Biochemist: Which surface does this nanobody cover on its target, an HTH crp-type domain-containing protein from Eubacteriales? Both chains are numbered sequentially, so the nanobody does not follow an antibody numbering scheme.

Target: MLTHKIEHMAQKNTRDKLLSYLSMEAEKSGSAEFRIPFNRQQLADYLSVDRSAMSRELSHMKEEGILEYQRNRFRLISPRISS

Starting nanobody: QVQLQESGGGLVQAGGSLRLSCAASGRTSSILHMGWFRQAPGTEREFVAAINVIFGITYYADSVKGRFTISIDKAKNTVYLQMNSLKPEDTAVYYCAAITLGNRRPEFEYWGQGTQVTVSS

Backbone model:
Amino acid sequence: MLTHKIEHMAQKNTRDKLLSYLSMEAEKSGSAEFRIPFNRQQLADYLSVDRSAMSRELSHMKEEGILEYQRNRFRLISPRISS
Amino acid sequence: QVQLQESGGGLVQAGGSLRLSCAASGRTSSILHMGWFRQAPGTEREFVAAINVIFGITYYADSVKGRFTISIDKAKNTVYLQMNSLKPEDTAVYYCAAITLGNRRPEFEYWGQGTQVTVSS
């Protein structure tokens, strides 16, 4: 129970750090599609998170439809505007 | 499922300001985007503004850019539309709308009842 709760909090922390970072990069670029200056290990180090956990969380966000990515390029899903 | 409730509409003089609110309820954790559309009599509903509720990225129709600002209070699941420098052509029923996660086509699926904004000359 306690170990499971600690794992959930760590996953949430990793997700929050990723979201905060990607939001900042999107704002800087002025675009929902952008490149970051890090590979996965560098990004994990920068965010002070476990690389494997970070990669899993990115995959989860992709499956949820929050974002797409390839290497260091990210695309935050934009609204399809049709009336 | 998501429910949306608009408020803040009313009558205002040209050049004035109004702030619309849209409170979301239900499965709010599934919301990816929230936005505003408007419809004047005899016209098609048109896009006004949207915000990605996760990343905070905003989108504006050219006709309102620089005058309207969309924002979100995540704690209240509420999106705001600050409308400044209002013109008579901004007169319309304003609708809140939402896009949820897991949609193959990220189109606005959930809609509020609308709130009337009337800008007098």
């Amino acid at each position: 129970m306690l170990t499971h709760k600690i794992e959930h909090m760590a996953q949430k922390n990793t997700r929050d750090k990723l979201l905060s970072y990607l939001s900042m990069e999107a704002e800087k670029s002025g675009s929902a599609e952008f490149r970051i200056p890090f590979n996965r290990q560098q990004l994990a180090d920068y965010l002070s998170v476990d690389r494997s956990a970070m990669s899993r969380e990115l995959s989860h966000m992709k499956e949820e439809g929050i974002l797409e990515y390839q290497r260091n390029r990210f695309r935050l899903i934009s609204p399809r505007i049709s009336s | 499922q998501v429910q949306l409730q608009e408020s803040g509409g009313g009558l205002v003089q040209a050049g004035g300001s109004l702030r619309l609110s849209c409170a979301a309820s239900g499965r709010t954790s599934s919301i990816l985007h929230m936005g505003w559309f408007r419809q004047a009599p005899g016209t098609e509903r048109e896009f006004v503004a949207a915000i990605n509720v996760i990343f905070g990225i905003t989108y504006y129709a050219d006709s309102v850019k620089g005058r309207f600002t969309i924002s979100i209070d995540k704690a209240k699941n509420t999106v705001y539309l600050q409308m400044n420098s209002l013109k008579p052509e901004d007169t319309a029923v304003y609708y809140c709308a939402a896009i949820t996660l897991g949609n193959r086509r990220p189109e606005f699926e959930y809609w509020g009842q609308g709130t009337q904004v009337t800008v007098s000359s």

Structural biologist: It covers a largely nonpolar patch formed by the target's helical L19 and S23, loop residue I66 and strand residue L76, plus the loop from I77 to I81. All structures and binding effects here are computed, not measured.

Biochemist: What happens with Y59->R and F108->L together?

Structural biologist: Binder Y59, in CDR2, hydrogen-bonds to target S78 and lies against S78 and P79, while F108, in CDR3, also touches P79. The mutant ranks far lower, with no reliable pose. Losing aromatic rings around the proline may be responsible, but the two effects cannot be separated.

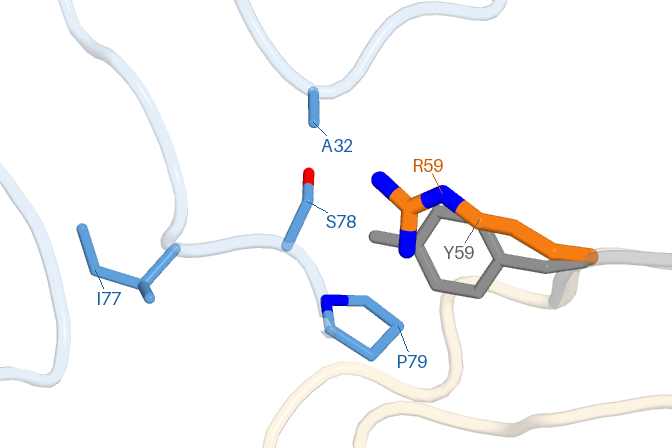
Y59->R near target S78 and P79, with the old side chain gray, the new one orange and target residues blue. Each close-up shows one of several predicted models, with close polar atoms joined by dashes; only those that persist from model to model count as bonds in the text.

Biochemist: And L32->R, in CDR1?

Structural biologist: The leucine rests on target I77. Arginine is strongly disfavored by the calculation, and the complex becomes uncertain. A long, charged side chain probably fits poorly against this nonpolar spot.

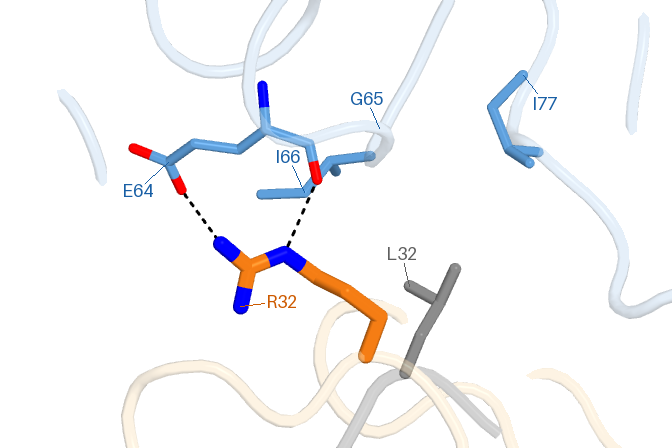
L32->R near target I66 and I77.

Biochemist: How about L101->R with P106->N, both in CDR3?

Structural biologist: L101 touches target I66, while P106 touches I77 and shares a backbone hydrogen bond with R80. The mutant ranks about level, so the starting design stays. R101 keeps the I66 contact and forms a salt bridge with target E64, but sits near the like charge of target R15. N106 retains the backbone bond without the I77 packing. Gains and losses may cancel.

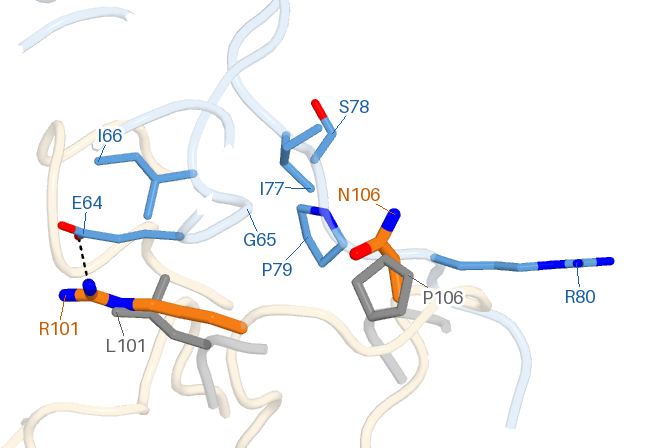
L101->R and P106->N near target E64, I66, I77 and R80.

Biochemist: What of N52->Y with I57->A, in CDR2?

Structural biologist: N52 only grazes target I77, whereas I57 sits against target A26, A32 and L76. The pair is predicted to diminish binding sharply and yields no dependable pose. Tyrosine could crowd the interface, or alanine could leave a gap.

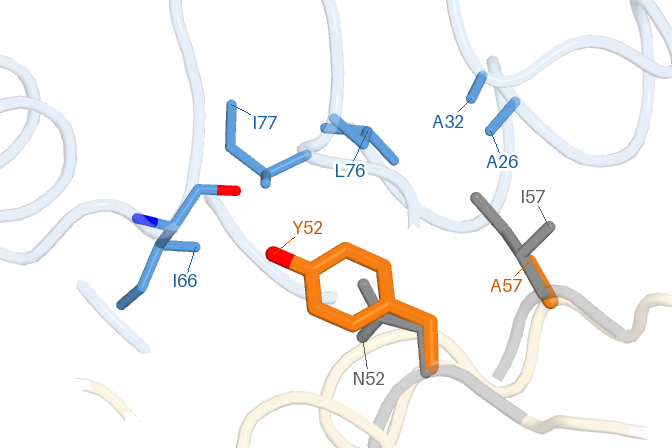
N52->Y and I57->A near target A26, A32, L76 and I77.

Biochemist: And N52->S with F55->M?

Structural biologist: Besides the lightly engaged N52, this replaces a CDR2 ring nestled among target L19, S23, I66 and L76. The mutant is far inferior by the score, with no clear placement. Methionine may fill that hollow poorly, though the serine could also contribute.

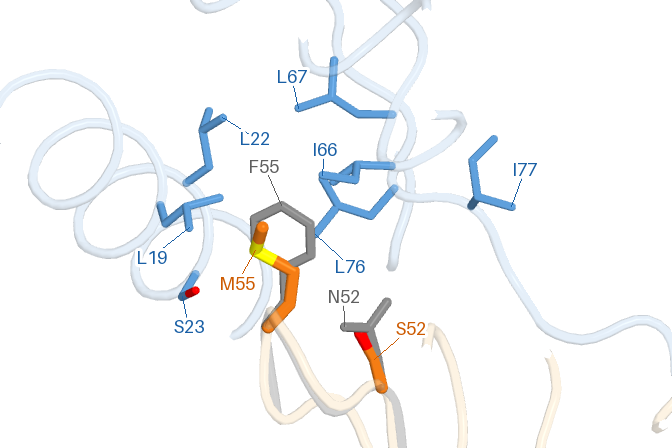
N52->S and F55->M near target L19, S23, I66, L76 and I77.

Biochemist: What does P106->F do alone?

Structural biologist: It replaces the proline that touches target I77 and bonds to the R80 backbone. This ranks higher and becomes the best design so far. F106 keeps both interactions and reaches target G65, although binder Y59 loses its hydrogen bond to S78. The larger ring probably covers more of the target.

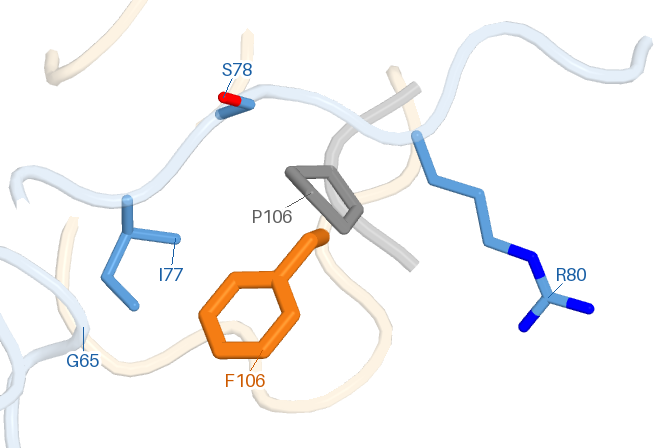
P106->F near target G65, I77 and R80.

Biochemist: With F106 in place, what about I99->F, in CDR3?

Structural biologist: I99 contacts target P79. The substitution is predicted to boost binding and is carried forward. F99 spans S78 as well as P79, and other contacts shift, with binder F55 picking up target L22. A flat aromatic face likely suits the proline and its neighbor.

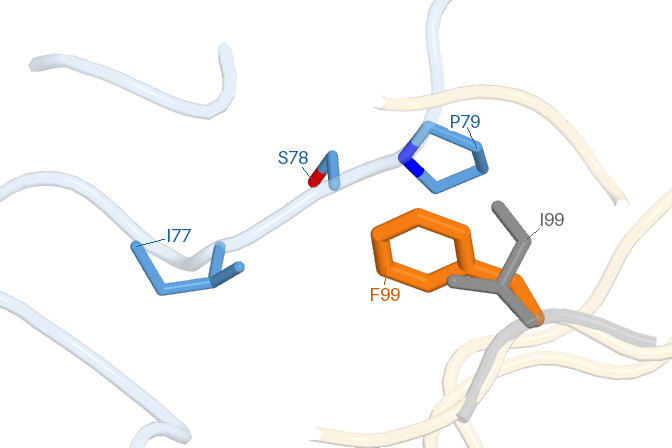
I99->F near target I77, S78 and P79.

Biochemist: How does H33->R fare, in CDR1?

Structural biologist: The histidine lies on target S78 and P79. Arginine is computed to be highly unfavorable, leaving the pose unresolved. It trades a compact ring for a long cation, probably with nothing nearby to balance the charge.

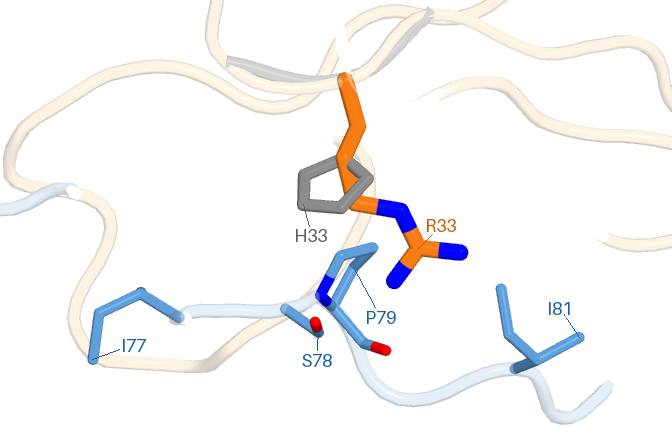
H33->R near target S78, P79 and I81.

Biochemist: And H33->F?

Structural biologist: Replacing that same ring on S78 and P79 leaves the ranking essentially unchanged, so histidine stays. F33 touches the same target residues, suggesting that either ring can serve.

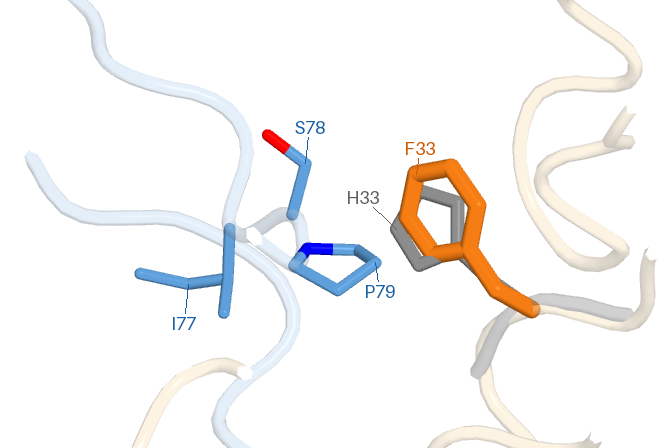
H33->F near target I77, S78 and P79.

Biochemist: What about F99->M?

Structural biologist: F99 covers target S78 and P79. Methionine is inferior by the score. It holds P79 but loses S78, much like the original isoleucine, which suggests that ring shape matters beyond hydrophobicity.

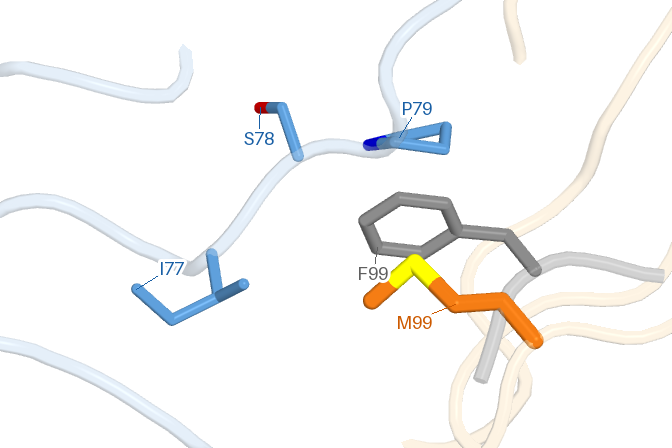
F99->M near target I77, S78 and P79.

Biochemist: And F108->G?

Structural biologist: This removes a side chain resting on target P79. The calculation strongly disfavors it and finds no convincing pose. Glycine gives up the packing and may also loosen CDR3.

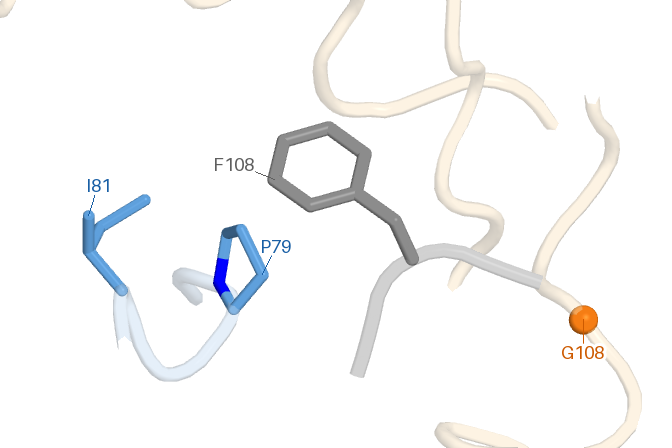
F108->G near target P79 and I81.

Biochemist: What if R105->G accompanies F108->L?

Structural biologist: R105, in CDR3, scarcely brushes target R80, while F108 meets P79. The mutant ranks far lower and cannot be placed reliably. Losing the F108 ring is a suspect common to several mutants, but glycine could disturb the loop too.

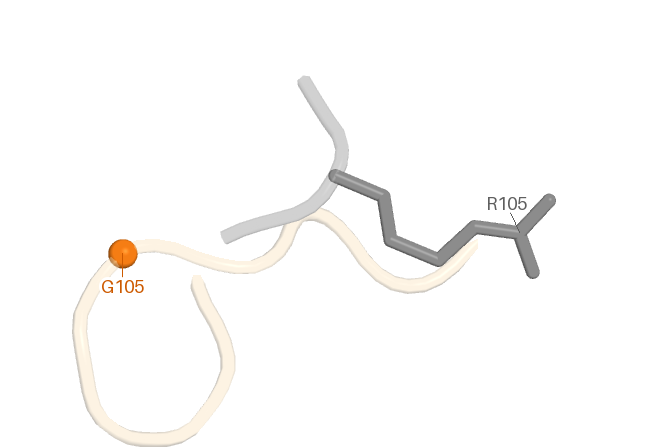
R105->G, with no target residue close enough to be drawn.

Biochemist: How about L32->E?

Structural biologist: In the best design so far, L32 touches target I66 and I77. Glutamate is predicted to diminish binding greatly, with no trustworthy pose. Taken with the arginine result, this suggests that the isoleucines make poor neighbors for either charge.

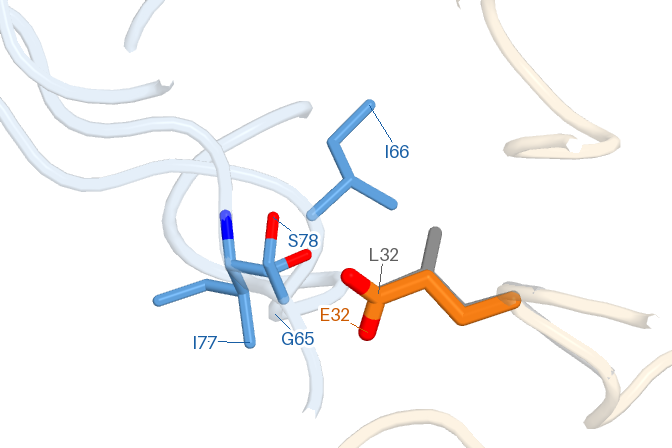
L32->E near target I66 and I77.

Biochemist: And F99->K?

Structural biologist: Again the ring over target S78 and P79 is replaced. Lysine is far inferior by the score, and the binding mode is uncertain. It probably adds the cost of burying a charge to the loss of the ring.

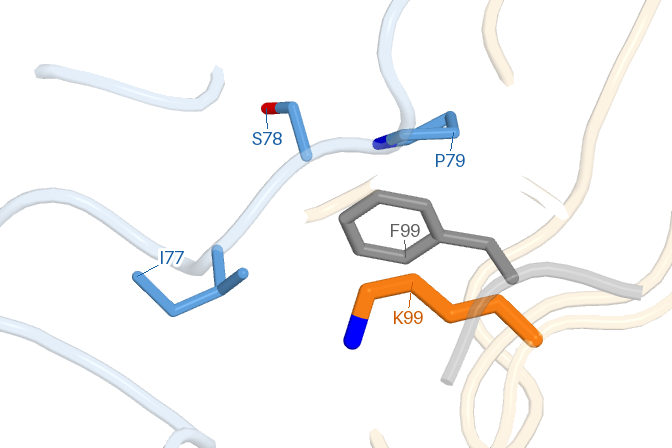
F99->K near target I77, S78 and P79.

Biochemist: What does I54->S do, in CDR2?

Structural biologist: I54 leans on target I66. Serine ranks much lower and gives no firm pose. It is likely too small and polar to cover that hydrophobic surface.

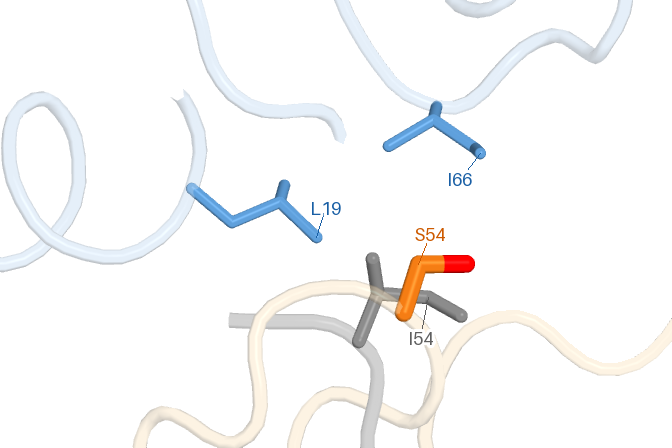
I54->S near target L19 and I66.

Biochemist: What about L32->N together with H33->F?

Structural biologist: L32 contacts target I66 and I77, and H33 contacts S78 and P79. The pair is favored by the calculation and joins F99 and F106 in the best design so far. N32 hydrogen-bonds to the I77 backbone, while F33 preserves the ring contacts. A short, neutral amide can apparently satisfy a backbone group without bringing a charge. Since H33->F alone made little difference, N32 seems to matter, but it may depend on F33.

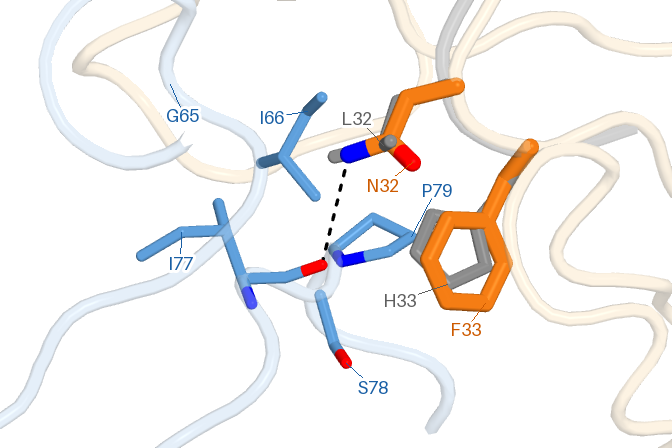
L32->N and H33->F near target I66, I77, S78 and P79.

Biochemist: And F55->L?

Structural biologist: F55 now sits among target L19, L22, S23, I66 and L76, and its backbone hydrogen-bonds to S23. Leucine is computed to be very unfavorable, with no settled pose. Though hydrophobic, it probably lacks the reach and flat shape to fill this hollow.

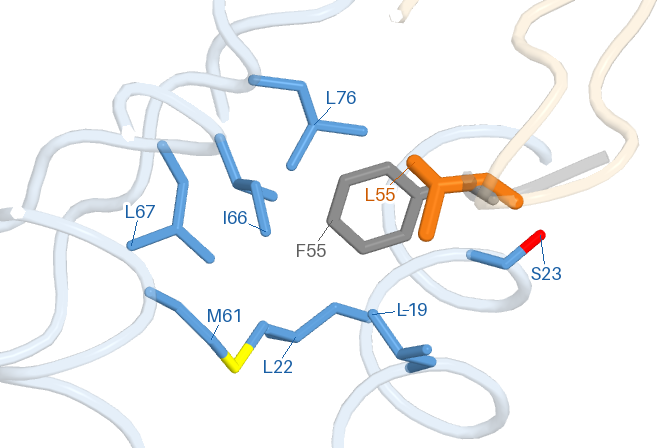
F55->L near target L19, L22, S23, I66 and L76.

Biochemist: What about R105->T?

Structural biologist: R105 has no persistent target contact in this design. The mutant ranks about the same, and arginine stays. Threonine makes no lasting contact either, so this side chain seems to contribute little.

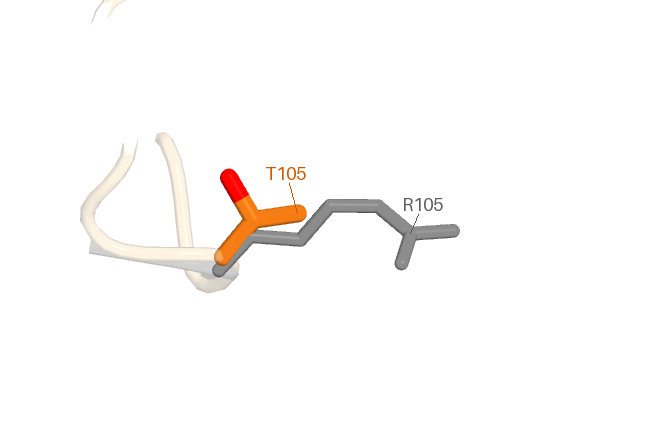
R105->T, with no target residue close enough to be drawn.

Biochemist: Which design comes out best overall?

Structural biologist: The one with L32->N, H33->F, I99->F and P106->F. It ranks far higher than the start, and its interface is predicted with confidence.

Final nanobody: QVQLQESGGGLVQAGGSLRLSCAASGRTSSINFMGWFRQAPGTEREFVAAINVIFGITYYADSVKGRFTISIDKAKNTVYLQMNSLKPEDTAVYYCAAFTLGNRRFEFEYWGQGTQVTVSS

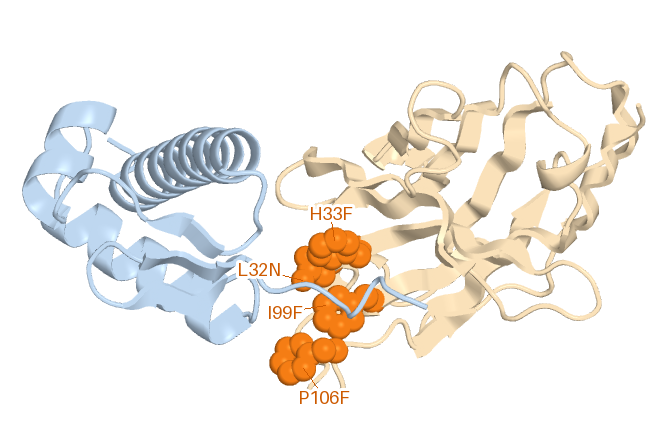
The whole final complex, with the target pale blue, the binder pale orange and the side chains that differ from the start as orange spheres.

Biochemist: So what does this target want from a binder?

Structural biologist: The predictions favor hydrophobic cover on two neighboring areas. Around target L19, L22, I66 and L76, they favor phenylalanine at binder position 55, with isoleucine at 54. Along target I77 to P79, they favor phenylalanine at 99, 106 and 108, and a ring at 33. Asparagine at 32, alongside F33, supplies a hydrogen bond to the I77 backbone, and the backbone at 106 pairs with target R80. Binder F47, I57 and L101 add packing, though none is examined alone, and position 105 tolerates threonine. The predictions argue against charged side chains at 32, 33 and 99, and against shrinking 54, 55 or 108.